# Editing a nanobody against the bacterial protein NE1487

The surface that this nanobody covered on UPF0250 protein NE1487 ran from a loop near the target's N-terminus, across a helix and neighbouring strands, to the end of the chain. It mixed aromatic and aliphatic side chains with charged ones.

Target sequence: MTEESLIEYPCDFPIKIMGKSQQGFTQSVLSIVKTYAPDFDDTTLEVRSSRNGAYLSLTCTIQATSRTQLDSLYQALHDHPMVTMLL

Starting nanobody: EVQLVESGGGVVQPGGSLRLSCAASGFTLSDNHMYWYRQAAGIERELIASILFTGITNYVDSVKGRFTISRDNSENTMYLQMNSLRAEDTGLYYCAKLKNVTDPPGGDVSDFAYWGQGTLVTVSS

Backbone model:
Amino acid sequence: MTEESLIEYPCDFPIKIMGKSQQGFTQSVLSIVKTYAPDFDDTTLEVRSSRNGAYLSLTCTIQATSRTQLDSLYQALHDHPMVTMLL
Amino acid sequence: EVQLVESGGGVVQPGGSLRLSCAASGFTLSDNHMYWYRQAAGIERELIASILFTGITNYVDSVKGRFTISRDNSENTMYLQMNSLRAEDTGLYYCAKLKNVTDPPGGDVSDFAYWGQGTLVTVSS
């Protein structure tokens, strides 16, 4: 018996997206997120920069409605050339 | 009880290969994001690779093309295949997980609830 949690939909699901601090990164990520989670509220976006300012880490908390939605969203973010790491 | 046990470290010459294992117990590996970190002497632990619960893999630039993360869900084990090893890859390698997949990752080592004890990789001629 384990303490690990199972995903129960719908749920608030945080996704952290990392990339170089460059023009258009945040807007590209938000466009992708809204494609798969149209109800995402931009004002809830969390932004954190690296110590030297070279990288940005965006946290988008979406309302996840299915595993298929999450699979598709993660794949779309992964395929984007500005995204260097997903967490 | 959640446990992570790394193995497979050793001494290898530059250009060599090693395969690390992270044996997981107390949870289902495929329901979780899983991470590999490494720590060189005098440096903070750094994220090097992840495999998301979806199966998508991510790598930092310094290891991309040389390291491959994978998992065997029937054995509840994650692997890191390390090829073309360089002196700068020397360090203690850890696997890690968040407490829950829905916990927000903060991006710091302090955000992880569970770590293995680490396995040492030494790349020297």
């Amino acid at each position: 018996m384990t303490e690990e949690s199972l995903i129960e939909y719908p749920c608030d699901f945080p996704i952290k997206i990392m990339g170089k601090s460059q023009q258009g990164f945040t807007q590209s990520v938000l466009s992708i997120v809204k494609t798969y989670a149209p109800d995402f509220d931009d004002t809830t976006l969390e932004v954190r920069s690296s110590r030297n300012g070279a990288y940005l880490s965006l946290t988008c908390t979406i309302q996840a409605t299915s595993r298929t939605q999450l699979d598709s969203l993660y794949q779309a973010l992964h395929d984007h050339p500005m995204v260097t790491m997903l967490l | 009880e959640v446990q992570l046990v790394e193995s497979g470290g050793g001494v290898v010459q530059p250009g060599g290969s090693l395969r690390l294992s992270c044996a997981a117990s107390g949870f289902t590996l495929s329901d979780n994001h899983m991470y590999w970190y490494r720590q060189a002497a005098g440096i903070e632990r750094e994220l090097i690779a992840s495999i998301l619960f979806t199966g998508i893999t991510n790598y930092v630039d310094s290891v991309k093309g040389r390291f491959t993360i994978s998992r065997d869900n029937s054995e509840n084990t994650m692997y890191l295949q390390m090829n073309s090893l360089r002196a700068e890859d020397t360090g203690l390698y850890y696997c890690a997980k968040l407490k829950n997949v829905t916990d927000p990752p903060g991006g710091d080592v302090s955000d992880f609830a569970y770590w293995g004890q680490g396995t040492l990789v030494t790349v020297s001629s």

All structures and binding effects described here were computed rather than measured. Residues are numbered sequentially along each chain, without an antibody numbering scheme.

In the starting model, the binder's second binding loop, CDR2, lay against the target's helix (R67 to H78) and terminal strand (M85 to L87). The third loop, CDR3, reached over to target I7, F13, P14 and K16. A script chose the edits, and each round was compared with the best design so far, called the reference.

## Round 1: V101P+T102S+V109I

V101P+T102S+V109I, applied to the starting nanobody, yielded a looser predicted binder. In CDR3, V101 had rested against target I7 and F13, and T102 against F13, while V109 had no lasting contact. The variant could not be placed reliably on the target, so its new contacts were unknown and no single edit could be blamed. The starting design remained the reference.

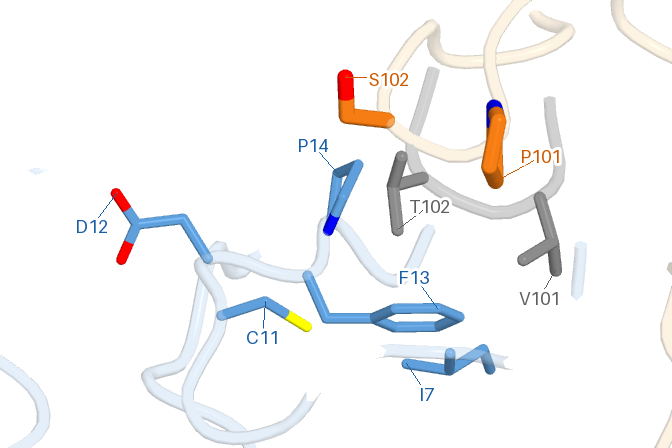
V101P and T102S near target I7, F13 and P14, with old side chains in gray, new ones in orange and target residues in blue. Only one of the repeated predictions is pictured each time, with dashes for its possible hydrogen bonds; a bond that most other predictions lack is treated as absent in the text.

## Round 2: T28E

Variant T28E was predicted to be affinity-preserving. In the binder's CDR1, threonine had only grazed target E4, and glutamate made no consistent contact. The position seemed to contribute little with either side chain, and the edit was not kept.

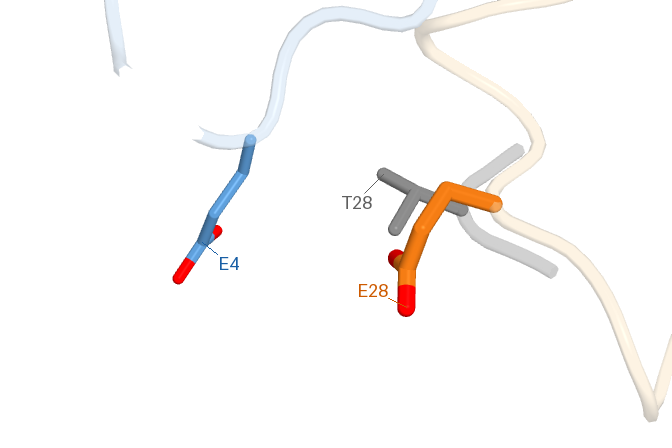
T28E beside target E4.

## Round 3: G26P+L52Y+Y59F

The thing to know about G26P+L52Y+Y59F is that it weakened the modelled interaction. Binder L52, in CDR2, had nestled against target Y74, L86 and L87. G26 in CDR1 had merely brushed target E3 and E4, as Y59 in CDR2 had brushed T84 and M85. A bulky tyrosine may not have fitted the leucine's space, but the edits came together and gave no trustworthy complex to inspect. All were dropped.

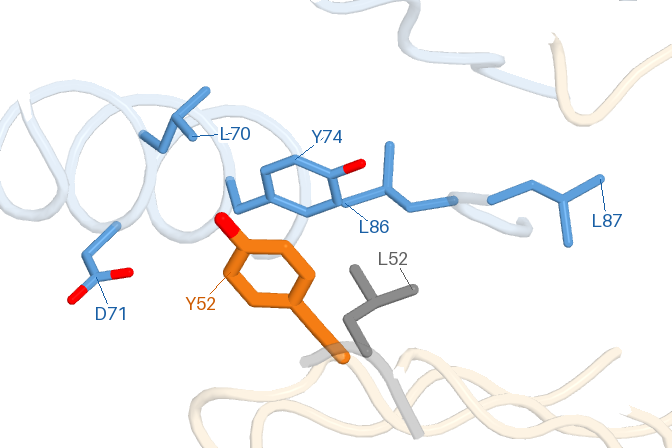
L52Y among target L70, D71, Y74, L86 and L87.

## Round 4: T54V

T54V rendered the binder more potent in predicted binding. This CDR2 threonine had leaned on D71 of the target helix, and valine touched R67 and Y74 as well. The two side chains are similar in shape, but valine has a methyl in place of the hydroxyl, which plausibly suited the tyrosine ring and the hydrocarbon stem of the arginine. Although binder S50 lost its hydrogen bond to the backbone of target L86, this design became the reference.

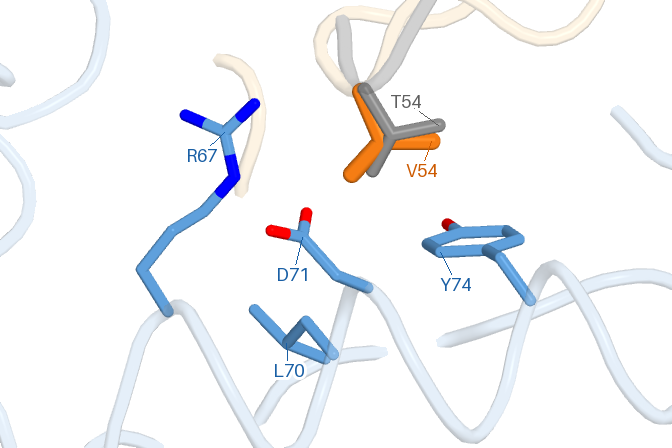
T54V with target R67, L70, D71 and Y74.

## Round 5: F112I

Consider F112I, which improved computed binding. Neither phenylalanine nor isoleucine at this CDR3 position stayed in touch with the target, so the contacts did not explain the gain. An effect on how the loop sat is one possibility. The edit joined T54V in the reference.

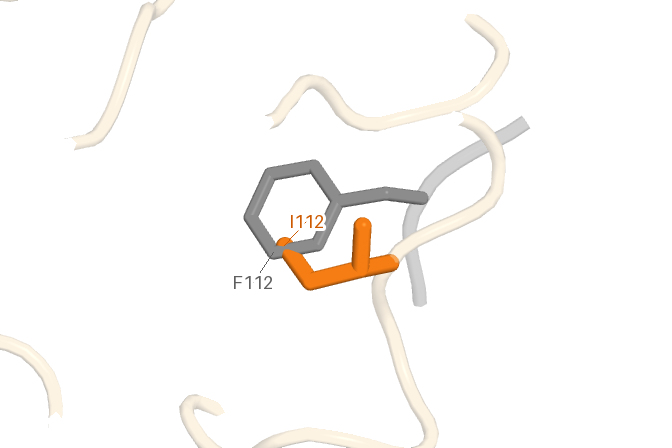
F112I, with no target residue near enough to draw.

## Round 6: Y35H

Y35H yielded a binder expected to hold the target more loosely. The CDR1 tyrosine had lain against target L87, whereas histidine hardly reached it. A smaller, more polar ring probably covered that leucine less well, and Y35 was retained.

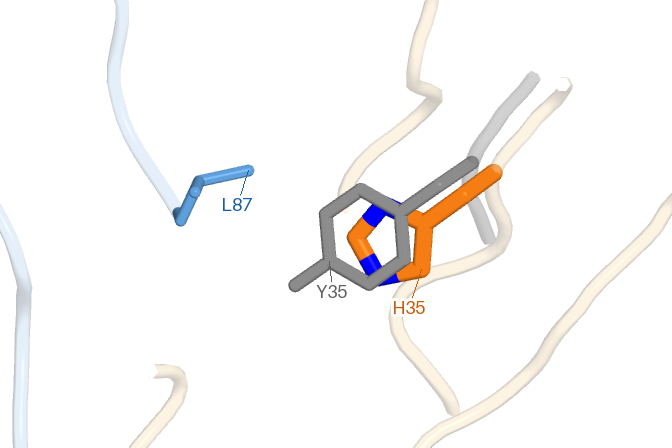
Y35H next to target L87.

## Round 7: V54Y

Variant V54Y was predicted to be sharply affinity-lowering. In the reference, the binder's valine sat against target D71 and Y74, but with tyrosine no dependable binding arrangement emerged. Since both threonine and valine had been accommodated, the likeliest reading is that there was too little room beside the helix for a large ring. Valine stayed.

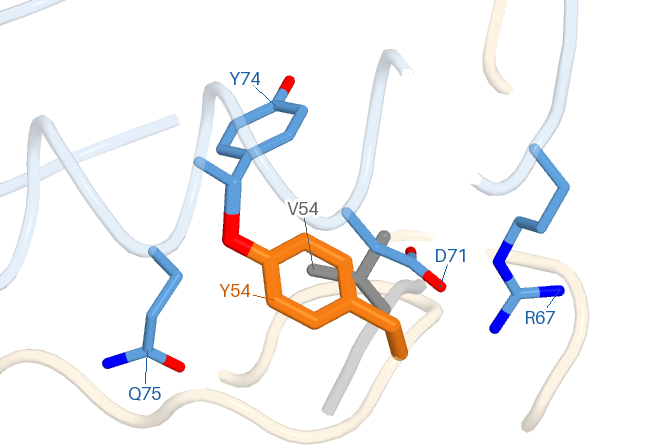
V54Y with target R67, D71, Y74 and Q75.

## Round 8: D103G

The thing to know about D103G is that it left the modelled interaction about as it was. Aspartate and glycine at this CDR3 position both just skimmed target P14, suggesting that the acidic side chain added little. The reference did not change.

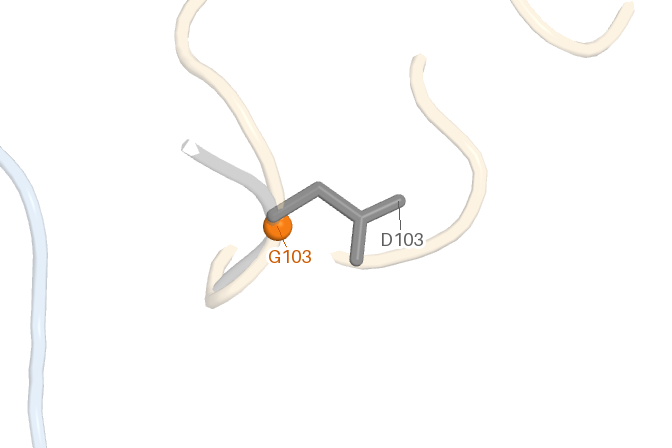
D103G, with no target residue close enough to be shown.

## Round 9: V101T

V101T rendered the binder less potent in predicted binding. Valine had bridged target I7 and F13, while threonine kept only F13. Elsewhere, binder V54 gained contact with target R67, and framework L47 lost contact with target L87. Replacing a methyl with a hydroxyl preserved the size, so polarity was the probable problem on this hydrophobic patch. The edit was discarded.

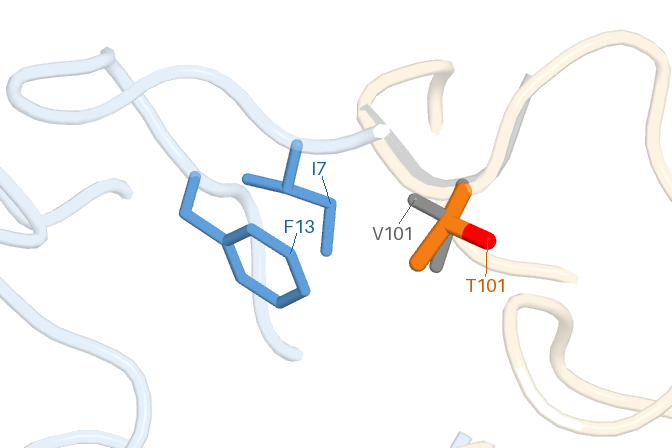
V101T beside target I7 and F13.

## Round 10: S50R

Consider S50R, which worsened computed binding. The CDR2 serine had only brushed target L86 and L87, and arginine pressed against L87. Binder D31 also gained a salt bridge to target R67, while binder F53 gained a backbone hydrogen bond to R67 and contact with Y74.

Along the target's terminal strand, however, binder L47 lost L87, L52 lost L86, and N58 no longer packed against M85. The long, charged side chain may have disturbed nonpolar packing worth more than the new polar bonds. It was not kept.

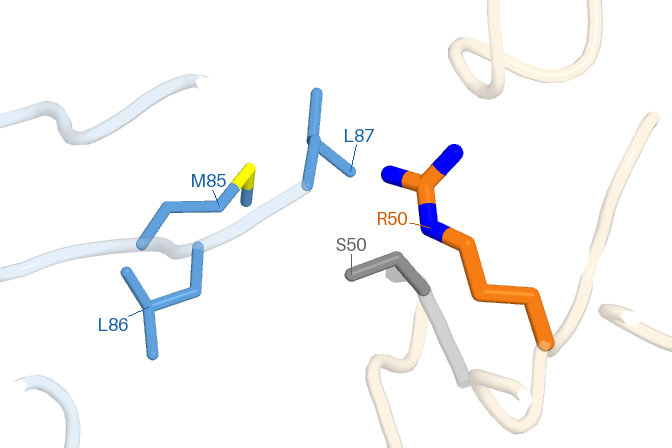
S50R alongside target M85, L86 and L87.

## Round 11: L98N+V101I+G107P

L98N+V101I+G107P, all in CDR3, yielded a binder predicted to be about equivalent to the reference. Position 98 had no stable target contact before or after, and isoleucine at 101 preserved the contacts with target I7 and F13. Proline at 107 settled against target K16, M18 and L87, where glycine had only grazed K16 and L87, but binder T102 lost target F13. Gains and losses may have cancelled, and none of the edits went forward.

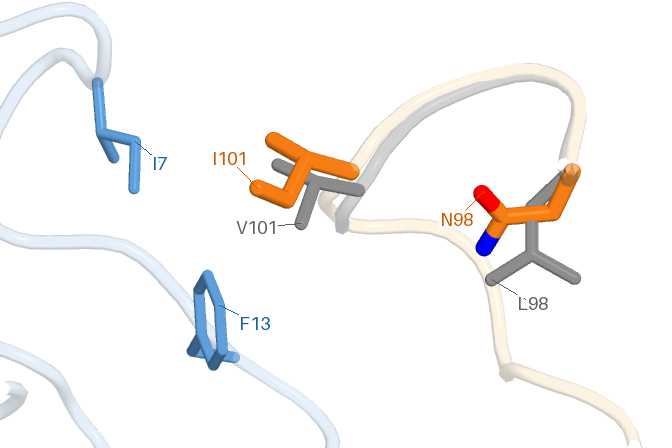
V101I and L98N, shown with target I7 and F13.

## Round 12: D103R

Variant D103R was computed to be affinity-lowering. Like aspartate, arginine scarcely touched target P14, and binder K97 even gained a salt bridge to target E4, so the contacts offered no explanation. Because glycine had been tolerated here, the arginine's bulk or positive charge was a likelier cause than loss of the acid. D103 stayed.

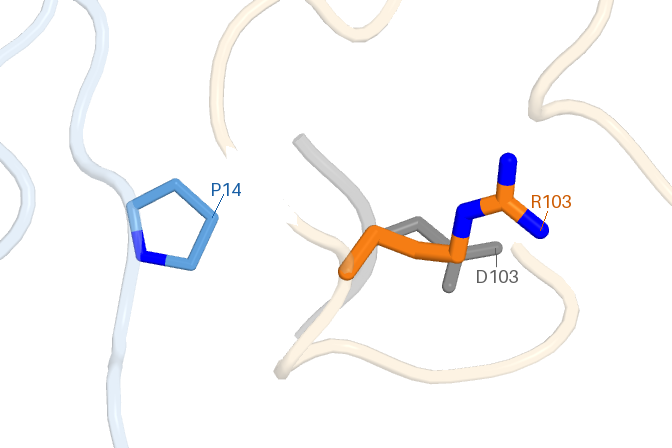
D103R near target P14.

## Round 13: D31G+F53V+T102R

The thing to know about D31G+F53V+T102R is that it greatly weakened the predicted interaction. Binder F53, in CDR2, had spanned target I7, F13, R67 and L70, whereas valine made only a backbone hydrogen bond to R67. In CDR1, D31G gave up contact with target L6. In CDR3, arginine at 102 kept target F13 and added C11.

Losing a ring that touched loop, strand and helix at once was a plausible cause, although F53V was not tested alone. The reference stood.

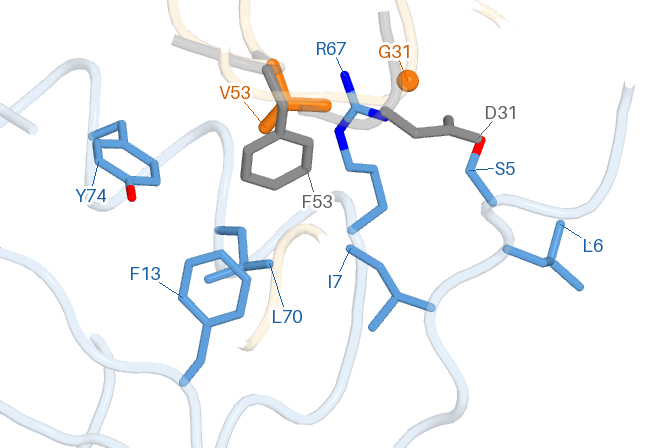
F53V and D31G with target residues including L6, I7, F13, R67 and L70.

## Round 14: V101Y

V101Y rendered the binder far less potent in modelled binding. Tyrosine retained valine's contacts with target I7 and F13 and added a hydrogen bond to the backbone of target L6, so contacts alone did not account for the drop. Accommodating the large ring may have strained CDR3. The edit was rejected.

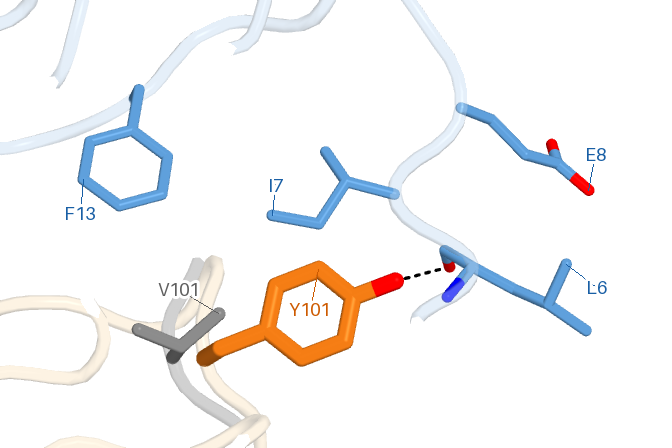
V101Y among target L6, I7, E8 and F13.

## Round 15: S50L+N58M+K99R

Consider S50L+N58M+K99R, which improved predicted binding. In CDR2, leucine at 50 rested against target L87, which serine had hardly reached. Methionine at 58 gave up asparagine's hydrogen bond to the backbone of target L86, but kept the packing against M85 and L86 and extended it to H78. Position 99 in CDR3 had no persistent contact either way, and binder L47 lost target L87.

More hydrophobic side chains plausibly suited this greasy strand, though no edit could be credited individually. All three entered the reference, alongside T54V and F112I.

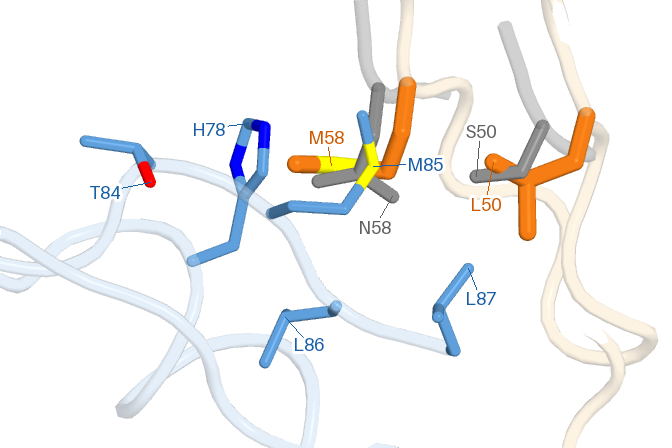
N58M and S50L with target H78, T84, M85, L86 and L87.

## Round 16: L98N+V101P+A113D

L98N+V101P+A113D, applied to the new reference, yielded a much looser predicted binder. Proline at 101 lost valine's hold on both target I7 and F13, although binder L50 picked up target M85. CDR3 positions 98 and 113 made no regular contact before or after, so any effect of theirs was presumably indirect. The set was dropped.

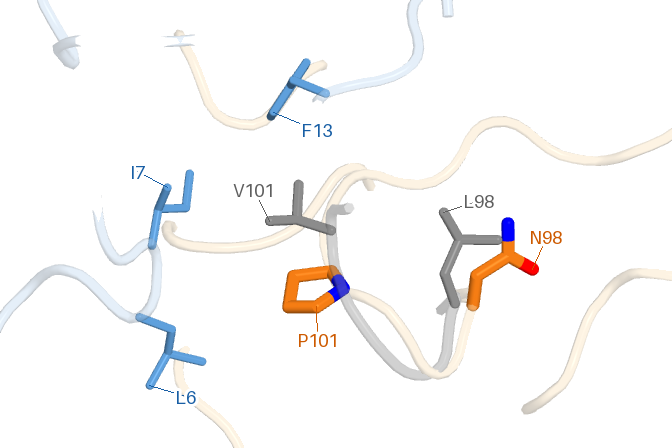
V101P and L98N, shown with target L6, I7 and F13.

## Round 17: V101P

Variant V101P, on its own, was predicted to be affinity-lowering. Proline kept target I7 but lost F13. New contact between binder H33 and target Y74, and a backbone hydrogen bond between binder F53 and target R67, did not compensate. Proline restricts the backbone and folds its side chain back onto it, which may have kept it from bridging the patch. Valine was retained.

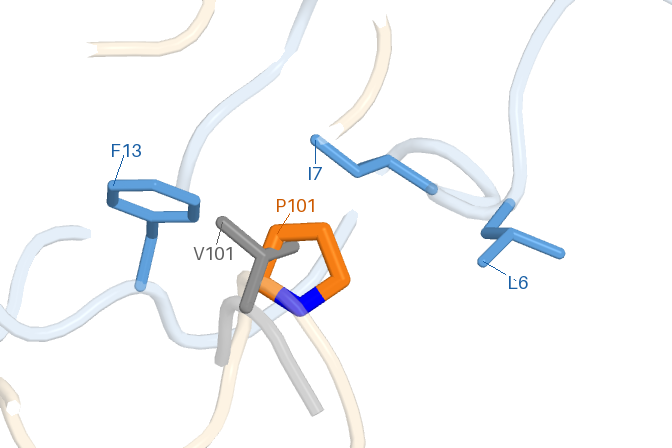
V101P beside target L6, I7 and F13.

## Round 18: L98N

The thing to know about L98N alone is that it weakened the computed interaction. Neither side chain engaged the target steadily, and binder H33 gained a hydrogen bond to target Y74, leaving the loss unexplained by contacts. Leucine may have supported the shape of CDR3, with the accompanying edits in round 11 offsetting its removal. The reference was unchanged.

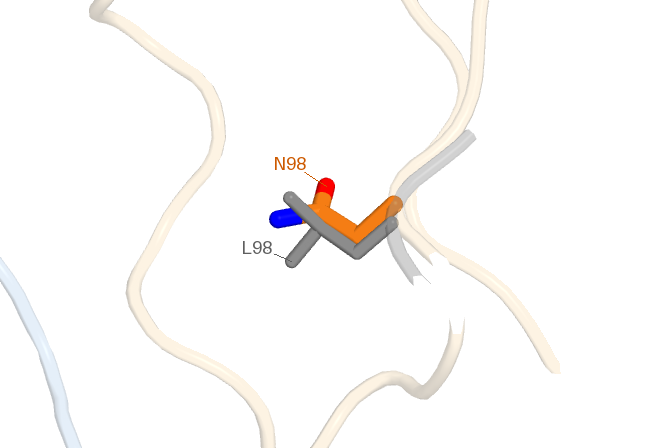
L98N, with no target residue within drawing distance.

## The final design

The best design came from round 15 and carried S50L+T54V+N58M+K99R+F112I. Its predicted binding was far better than that of the starting nanobody, and its interface was modelled with moderate confidence.

Final nanobody: EVQLVESGGGVVQPGGSLRLSCAASGFTLSDNHMYWYRQAAGIERELIALILFVGITMYVDSVKGRFTISRDNSENTMYLQMNSLRAEDTGLYYCAKLRNVTDPPGGDVSDIAYWGQGTLVTVSS

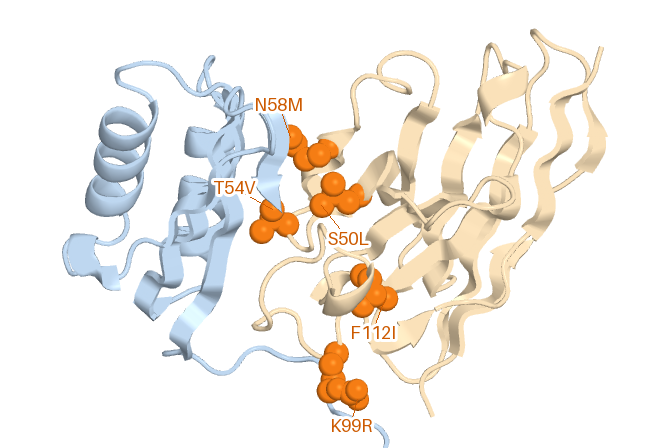
The final complex, with the target in pale blue, the binder in pale orange and side chains that differ from the start as orange spheres.

## What this target wants from a binder

The predictions favored a largely hydrophobic CDR2 covering the target's helix and terminal strand. Binder L52 and I56 lay against target Y74, while the ring of F53 linked target I7 and F13 with R67 and L70. Variants replacing L52 or F53 fared worse, though always with other edits present. Position 54 did best with a small, nonpolar valine. Leucine at 50 and methionine at 58, introduced together with K99R, appeared to suit target M85 to L87, and tyrosine was preferred to histidine at binder position 35.

In CDR3, the models favored a compact aliphatic residue at 101 against target I7 and F13: valine, or possibly isoleucine. Binder T102 and P105 extended that cover over target F13, P14 and L87. Leucine at 98 and isoleucine at 112 were preferred even without steady target contacts.

The predictions argued against tyrosine at 54 or 101, threonine or proline at 101, asparagine at 98, and arginine at 50 or 103. Several poorer variants gained a hydrogen bond or salt bridge, so on this surface, nonpolar side chains of fitting size were the better guide to predicted affinity.